Engineer: The target is the plant F-box protein At1g70590, possibly just one domain of it: MLFLKWGKRFKHGRGGVKANVDKALDSFLKGAALGSTLAMVDAGLLYWELGNQDEAIVLYLKAAELGDPSGQCNLGISYLQGSPF

The starting design is a 93-residue minibinder: DGFTAKEFKQYKKVLKTERKQTKKLAKANGIKYPDRLWLMLKLFNVYVKGGKPIPVKLFNKGIAGIAKATGKPESTIARIVRNQIRKAKRELQ

The two are predicted to dock like this:
């Protein structure tokens, strides 16, 4: 989906665009709104990197409930790495 | 099946309510890491709702982690978790 590709470009500053976290997140969340579980996971990963771990877990849970293996994997990683959680 | 900003906010509220319920369960059983218990139960529930068995390694690692963190026997943690899995399976019927 185009929103997933644009989100990655904004996250990494590729394809002639400057890196922009807010635009990356907006793009991933638009993809998530359209049903992309990959966009949910990528939004979650970005939230995790920003320190917004609760938001990341919400997105991983939603993707995992929709059957996405990356959502299940990242939820498990969050459990192992988020020991104080 | 999209996940809009409105649905995201509503889901966060649902999850907060579930975390409060798990906090009560944890207190009743002397478990001092209620959010860790909640997250493990949510992860296991993904498998239950999907009609799949919980992988044995995942189950064992989850139980051992909480047992180690709390100082409770693994059998105690496993009993609590299995009771919650049993309840989750009943709700699917």
């Amino acid at each position: 989906m185009l929103f997933l590709k644009w989100g990655k470009r904004f996250k990494h500053g590729r394809g002639g665009v400057k890196a922009n976290v807010d635009k990356a997140l907006d793009s991933f969340l638009k993809g998530a709104a359209l049903g992309s579980t990959l966009a949910m996971v990528d939004a979650g990963l970005l939230y995790w990197e920003l320190g917004n771990q609760d938001e990341a877990i919400v997105l991983y849970l939603k993707a995992a409930e929709l059957g996405d293996p990356s959502g299940q994997c990242n939820l498990g990683i969050s459990y192992l790495q988020g020991s104080p959680f | 099946d999209g996940f809009t900003a409105k649905e995201f906010k509503q889901y966060k509220k649902v999850l907060k309510t579930e975390r409060k319920q798990t906090k009560k369960l944890a207190k009743a059983n002397g478990i001092k890491y209620p959010d860790r218990l909640w997250l493990m139960l949510k992860l296991f529930n993904v498998y239950v709702k999907g009609g799949k068995p919980i992988p044995v390694k995942l189950f064992n690692k989850g139980i051992a982690g909480i047992a180690k963190a709390t100082g409770k026997p693994e059998s105690t943690i496993a009993r609590i978790v299995r009771n919650q899995i049993r309840k989750a399976k009943r709700e699917l019927q």

What does the site look like?

Analyst: It is mostly helical. The binder's opening loop and first helix cover target Val58, Leu59 and Leu61, with salt bridges to target Asp54 and Glu55 alongside. Its second helix reaches target Glu65, Leu75 and Tyr79, and its third also meets that tyrosine. Every structure and outcome here is computed, a model's forecast of binding rather than a measurement.

Engineer: Each round builds on the best design so far, the parent sequence, and substitutions are always in the binder. What about alanine in place of Gly2, arginine in place of Lys12, leucine in place of Arg36 and leucine in place of Tyr47?

Analyst: Together they are expected to hurt. In the parent, Lys12 pairs with target Glu55 and Arg36 lies against target Tyr79, while the other two only graze the target. The variant has no reliable placement, so the cause stays open.

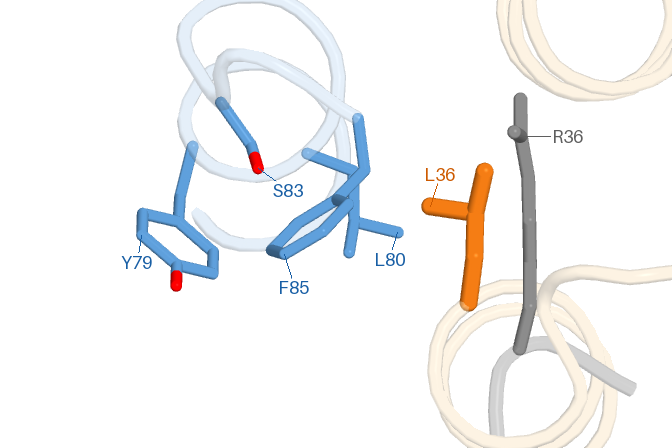
Leucine in place of Arg36 near target Tyr79 and Leu80, with the old side chain gray, the new one orange and target residues blue. Each close-up shows one of several predicted models, with close polar atoms joined by dashes; the text goes by what most predictions agree on, which may be fewer bonds.

Engineer: And alanine in place of Lys61?

Analyst: It is predicted to be tolerated, with essentially no change. This third-helix lysine has no steady partner and alanine only brushes target Tyr79, so little seems to be at stake. Lys61 stays.

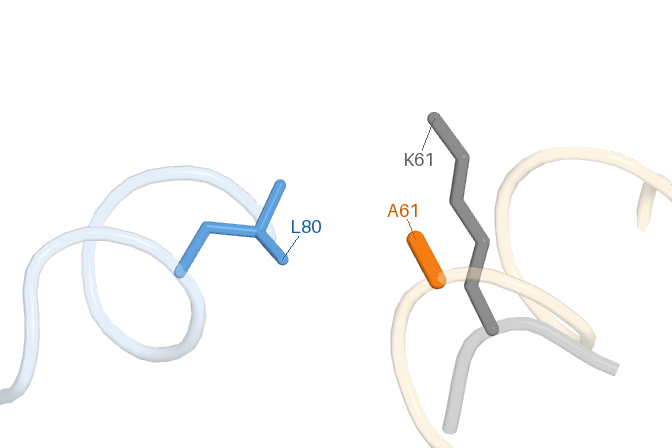
Alanine in place of Lys61, near target Leu80.

Engineer: What does isoleucine in place of Val46 do?

Analyst: It is predicted to stabilize the complex and is carried forward. In the second helix, valine rests on target Ala64 and Gln72, whereas isoleucine rests on Ala64 and Glu65. Binder Tyr11 also gains packing against that glutamate. The extra carbon probably fills the space a little better.

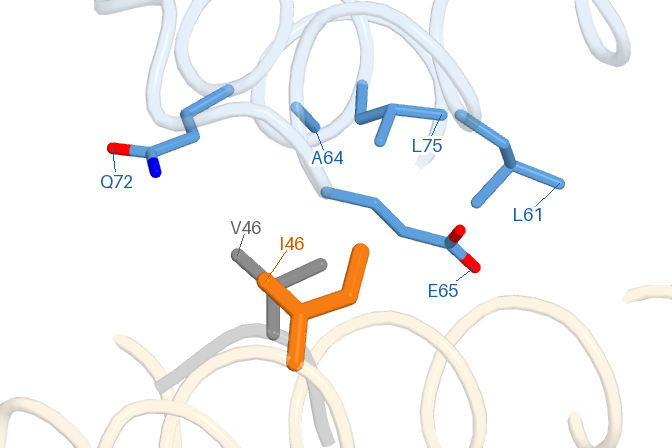
Isoleucine in place of Val46, beside target Ala64, Glu65 and Gln72.

Engineer: Next, histidine in place of Phe3, methionine in place of Arg36 and glutamate in place of Lys42?

Analyst: That set is predicted to be severely damaging, and no dependable pose emerges. The parent's Phe3 nestles among target Met40, Val58, Leu59 and Lys62, a largely greasy spot that may suit polar histidine poorly. Binder Lys42 pairs with target Glu65, so reversing its charge could bring repulsion. Neither suspect is isolated.

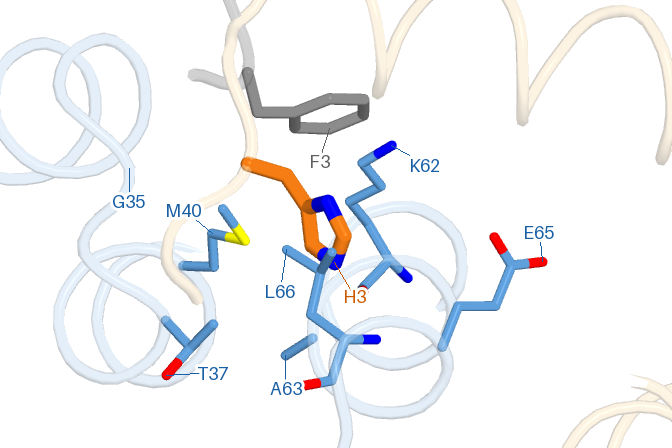
Histidine in place of Phe3, laid onto the parent's pose near target Met40 and Lys62.

Engineer: How about tyrosine in place of Asp1, tryptophan in place of Tyr11, leucine in place of Arg19 and phenylalanine in place of Gly62?

Analyst: These are expected to hurt badly. Binder Tyr11 lies across target Val58, Leu61 and Lys62 and hydrogen bonds to Glu65, an arrangement a larger ring without the hydroxyl may not reproduce. The parent also has Arg19 paired with target Asp54 and the Gly62 backbone bonded to target Tyr79. The variant's position is too uncertain to show what matters most.

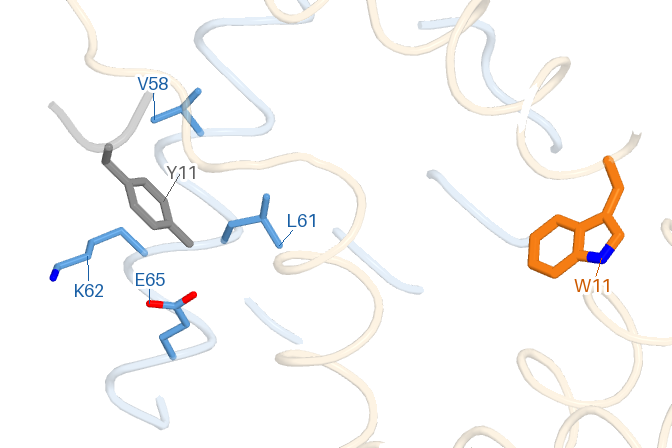
Tryptophan in place of Tyr11, laid onto the parent's pose beside target Val58, Leu61, Lys62 and Glu65.

Engineer: What follows from tyrosine in place of Phe3, leucine in place of Asp35 and asparagine in place of Lys42?

Analyst: A large destabilization is predicted, with no trustworthy pose. Tyrosine would bring a hydroxyl into the greasy surroundings of binder Phe3, and short, neutral asparagine cannot keep the salt bridge to target Glu65. Binder Asp35, which touches target Phe85, may contribute too.

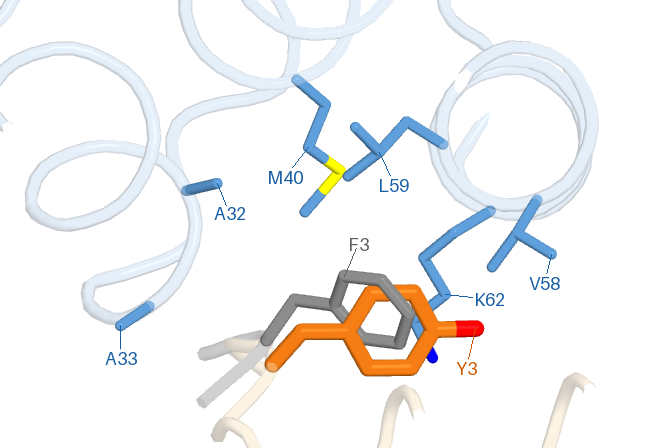
Tyrosine in place of Phe3, among target Met40, Val58, Leu59 and Lys62.

Engineer: And tyrosine in place of Leu15, tyrosine in place of Arg19 and lysine in place of Leu58?

Analyst: The prediction is heavy damage, without a settled binding mode. Binder Leu15 fits against target Val58 and Leu61, where a ring might be too bulky, and Arg19's pairing with target Asp54 would go. Binder Leu58 hardly reaches target Leu80, so its contacts explain little.

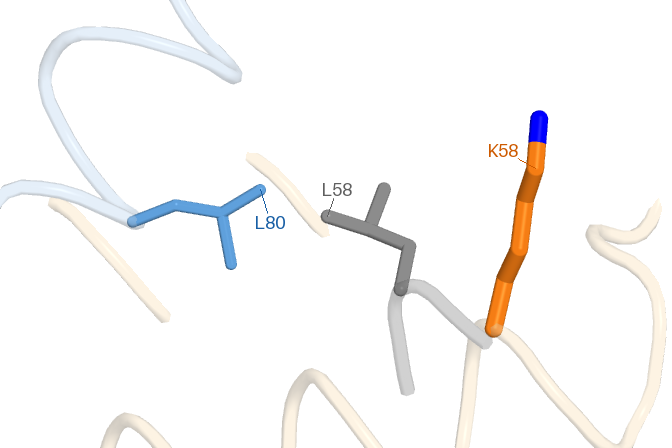
Lysine in place of Leu58, laid onto the parent's pose near target Leu80.

Engineer: What about glutamine in place of Tyr33, arginine in place of Gly50, lysine in place of Gly65 and methionine in place of Ile66?

Analyst: This combination is expected to help and becomes the parent sequence. Neither glycine has a steady contact, but Arg50 hydrogen bonds to the backbone of target Glu65, and Lys65 lies along target Tyr79 and Leu80, bonding to the Leu80 backbone. The Met66 backbone bonds to target Tyr79, while Gln33 has no regular partner. Long side chains reaching unused backbone groups plausibly help, though the credit is shared.

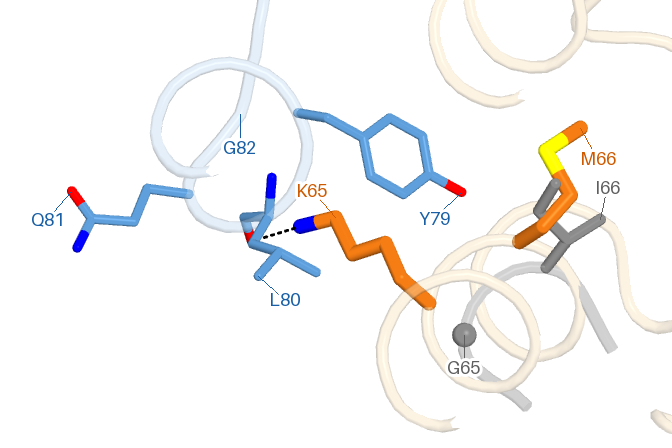
Lysine in place of Gly65 and methionine in place of Ile66, near target Tyr79 and Leu80.

Engineer: Then histidine in place of Lys12 with leucine in place of Gly62?

Analyst: The pair is predicted to be advantageous, and both are kept. His12 still touches target Val58 but gives up the salt bridge to Glu55. Leu62 retains the backbone bond to target Tyr79 and adds side-chain packing on it, which may outweigh that loss. Binder Arg36 gains a bond to the Tyr79 backbone, although Met66 loses its bond and Ile46 slips off target Ala64 and Glu65.

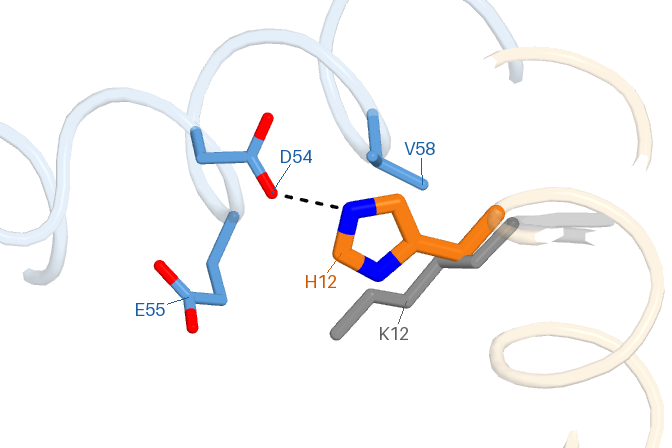
Histidine in place of Lys12, near target Asp54, Glu55 and Val58.

Engineer: How do glutamate in place of Gly2, proline in place of Phe8, threonine in place of Arg50 and isoleucine in place of Lys65 fare?

Analyst: They are predicted to destabilize the complex greatly, leaving no credible pose. Proline could disrupt the first helix where Phe8 covers target Val58 and Leu59. Threonine and isoleucine also seem unable to replace the bonds that Arg50 and Lys65 make to the backbone of target Ala64 and Leu80.

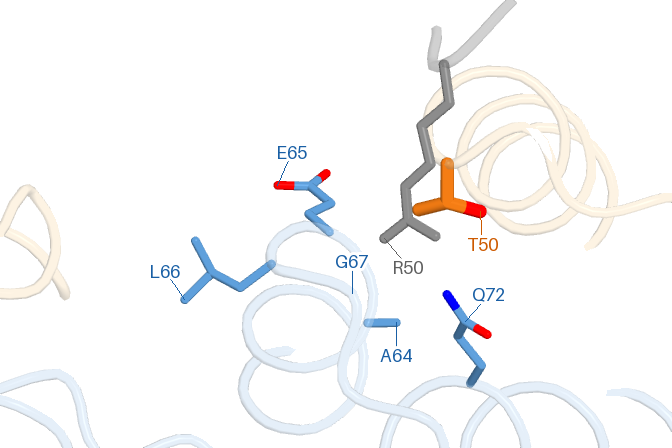
Threonine in place of Arg50, near target Ala64, Glu65 and Gly67.

Engineer: And valine in place of Thr4, tyrosine in place of Phe8, tryptophan in place of Asp35 and histidine in place of Lys61?

Analyst: Expect these to hurt a great deal. Tyr8 leaves target Glu55, Val58 and Leu59 for Met40 and Lys62, while binder Phe3 loses its hold on target Ala32, Met40 and Val58. This suggests that the new ring displaces its neighbor. His61 also loosens from target Leu80. Trp35 extends from target Phe85 to Gly82 and Ser83, evidently without compensating.

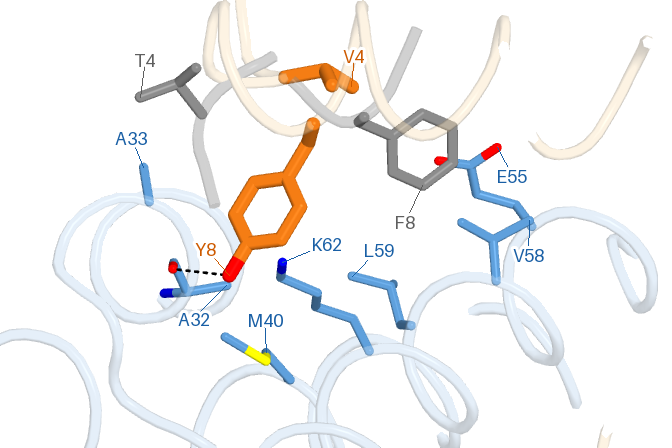
Tyrosine in place of Phe8 and valine in place of Thr4, near target Met40, Glu55, Val58 and Lys62.

Engineer: What of isoleucine in place of Phe3, leucine in place of Arg36, lysine in place of Arg50 and phenylalanine in place of Leu62?

Analyst: Severe damage is predicted, and the binder cannot be placed reliably. Isoleucine lacks Phe3's broad ring, leucine cannot make Arg36's bonds to the backbone of target Tyr79 and Leu80, and phenylalanine may crowd Tyr79. Every replacement of Phe3 so far has fared poorly, but always in company.

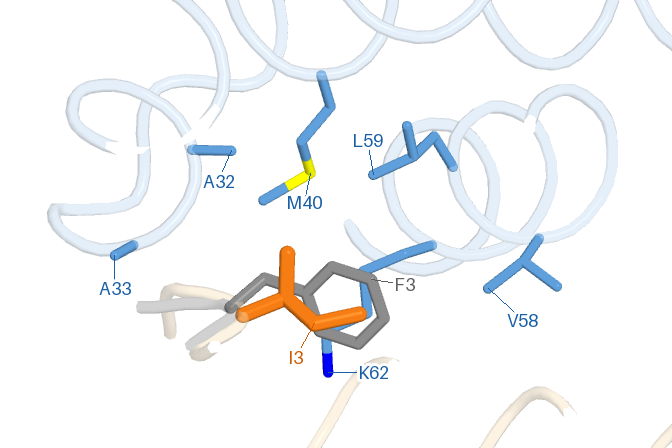
Isoleucine in place of Phe3, among target Met40, Val58, Leu59 and Lys62.

Engineer: Does glutamine in place of Gly51 matter?

Analyst: It is expected to be neutral. Neither residue at this loop position makes lasting contact with the target, and the parent keeps glycine.

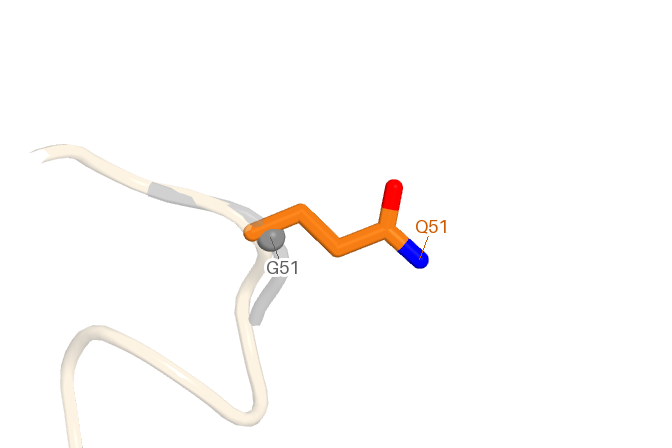
Glutamine in place of Gly51, with no target residue close enough to be drawn.

Engineer: What about glutamate in place of Lys42 with alanine in place of Tyr47?

Analyst: The two are predicted to be strongly destabilizing, with no convincing pose. Binder Lys42 lies on target Leu61 and pairs with Glu65, and Tyr47 hydrogen bonds to target Gln72 in this parent. Facing one acid with another is a likely cause, though the missing tyrosine could matter too.

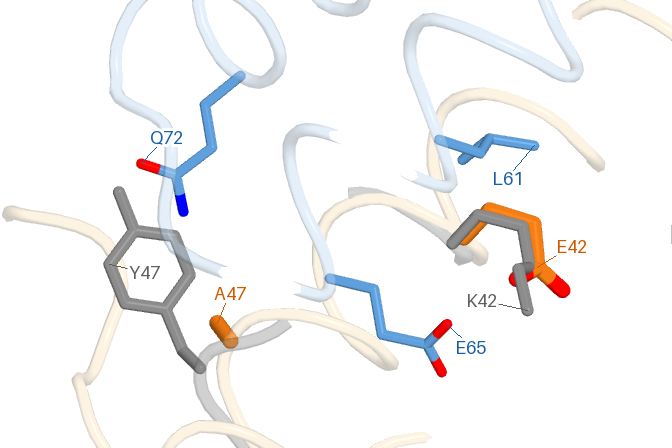
Glutamate in place of Lys42 and alanine in place of Tyr47, near target Leu61, Glu65 and Gln72.

Engineer: And glutamate in place of Met40?

Analyst: This substitution alone is expected to hurt badly, and the modelled pose becomes unreliable. Binder Met40 packs against target Tyr79 from the second helix. A carboxylate there would probably lose water without finding a compensating partner.

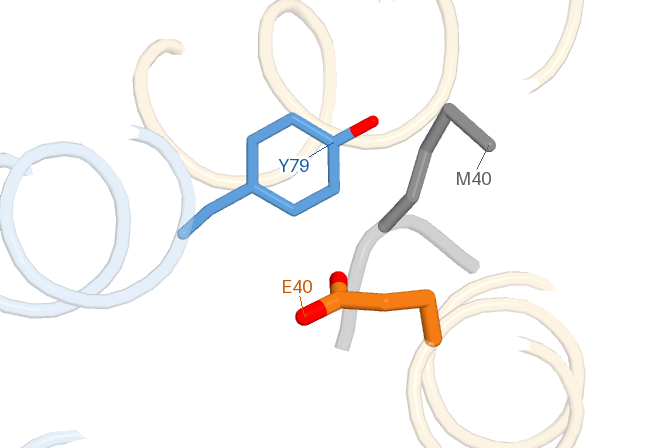
Glutamate in place of Met40, laid onto the parent's pose beside target Tyr79.

Engineer: How about methionine in place of Phe8, phenylalanine in place of Leu15 and glutamine in place of Arg36?

Analyst: They are predicted to be very damaging. Met8 and Phe15 keep the same target partners, but Gln36 loses the bonds to the backbone of target Tyr79 and Leu80, and binder Trp38 comes away from target Ile57 and Leu61. Phe15 may be pushing it aside. A new salt bridge from binder Glu7 to target Lys62 does not rescue the design.

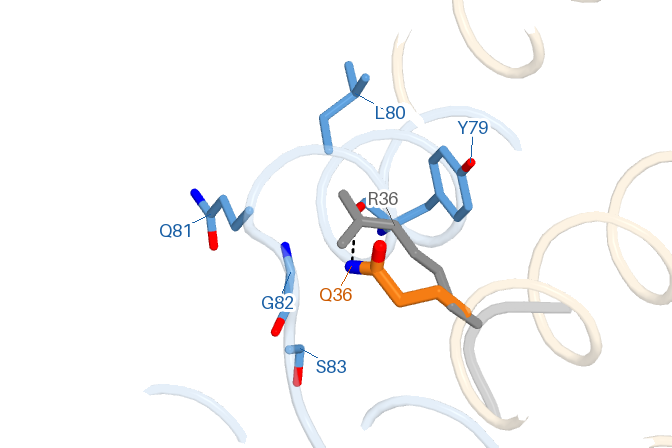
Glutamine in place of Arg36, near target Tyr79 and Leu80.

Engineer: Next, phenylalanine in place of Leu43, arginine in place of Lys61 and valine in place of Leu62?

Analyst: The complex is predicted to be much less stable. Phe43 still meets target Leu75 and Gly76, and Val62 still holds target Tyr79. Arg61 only skims target Leu80, and binder Tyr47 loses its bond to target Gln72. Those modest changes do not fully explain so large a drop.

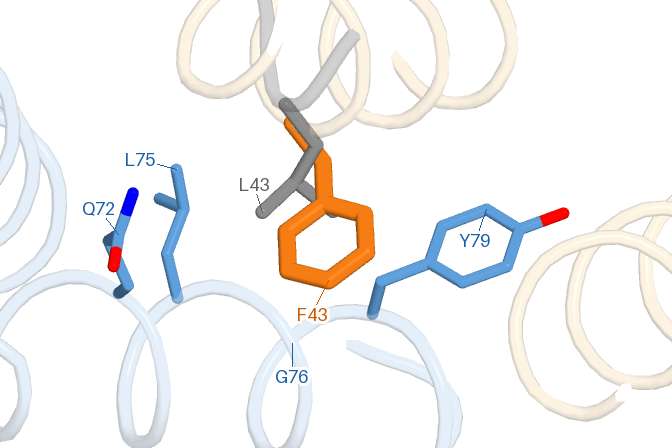
Phenylalanine in place of Leu43, near target Leu75, Gly76 and Tyr79.

Engineer: What do arginine in place of His12 and glycine in place of Lys65 do?

Analyst: They are expected to hurt. Arg12 makes a salt bridge to target Glu55, and Met66 recovers its backbone bond to target Tyr79. However, glycine gives up Lys65's packing on target Tyr79 and Leu80 and its bond to the Leu80 backbone. That loss seems the likelier cause, though arginine is not cleared.

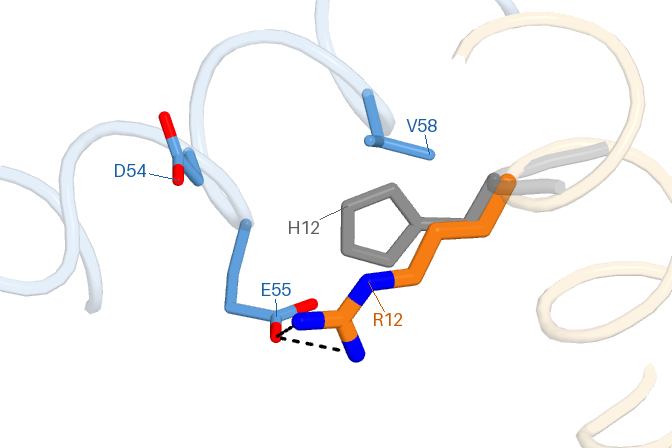
Arginine in place of His12, near target Asp54, Glu55 and Val58.

Engineer: And lysine in place of His12, valine in place of Arg19 and glutamate in place of Asp35?

Analyst: These are predicted to stabilize the complex and are kept. Lys12 restores the salt bridge to target Glu55. Val19 gives up the one to target Asp54 but still touches target Phe85, as does Glu35, and binder Leu15 now joins them. The restored pairing and closer packing on Phe85 may both contribute.

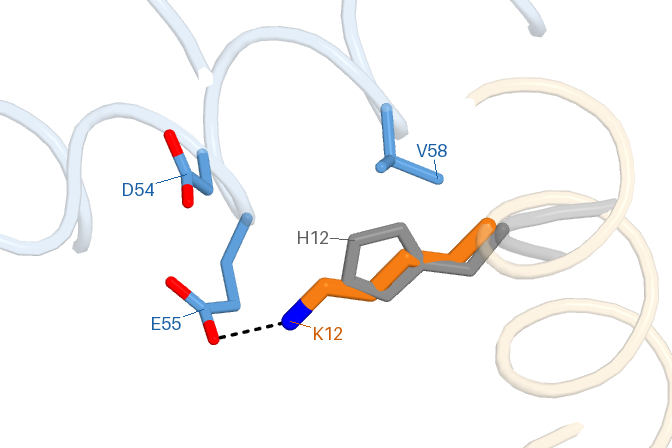
Lysine in place of His12, near target Asp54, Glu55 and Val58.

Engineer: Which design comes out best overall?

Analyst: That one, with a confidently modelled interface and predicted binding far better than the start. It carries Val19, Gln33, Glu35, Ile46, Arg50, Leu62, Lys65 and Met66: DGFTAKEFKQYKKVLKTEVKQTKKLAKANGIKQPERLWLMLKLFNIYVKRGKPIPVKLFNKLIAKMAKATGKPESTIARIVRNQIRKAKRELQ

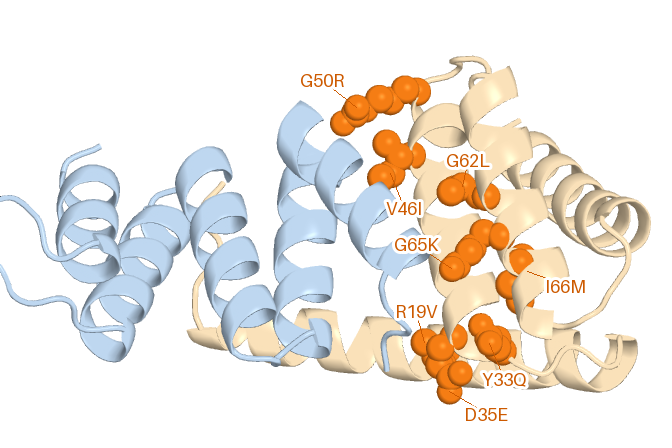
The final complex, with the target pale blue, the binder pale orange and side chains that differ from the start as orange spheres.

Engineer: So what does this target want from a binder?

Analyst: The predictions favor hydrophobic cover on two patches. Binder Phe3, Phe8, Tyr11, Leu15 and Trp38 cover the stretch from target Ile57 to Lys62. Binder Leu39, Met40, Leu43 and Leu62 gather around target Leu75 and Tyr79. At the edges, they favor long, positive side chains: binder Lys12 and Lys42 for target Glu55 and Glu65, and binder Arg36, Arg50 and Lys65 for exposed target backbone. The salt bridge to target Asp54 appears dispensable.

The clearest single-substitution lessons are to prefer isoleucine to valine at binder position 46 and to avoid glutamate at 40. With less certainty, because those substitutions come in groups, the predictions argue against replacing binder Phe3, Phe8, Arg36 or Lys42, and against aromatic rings at binder positions 15, 43 and 62.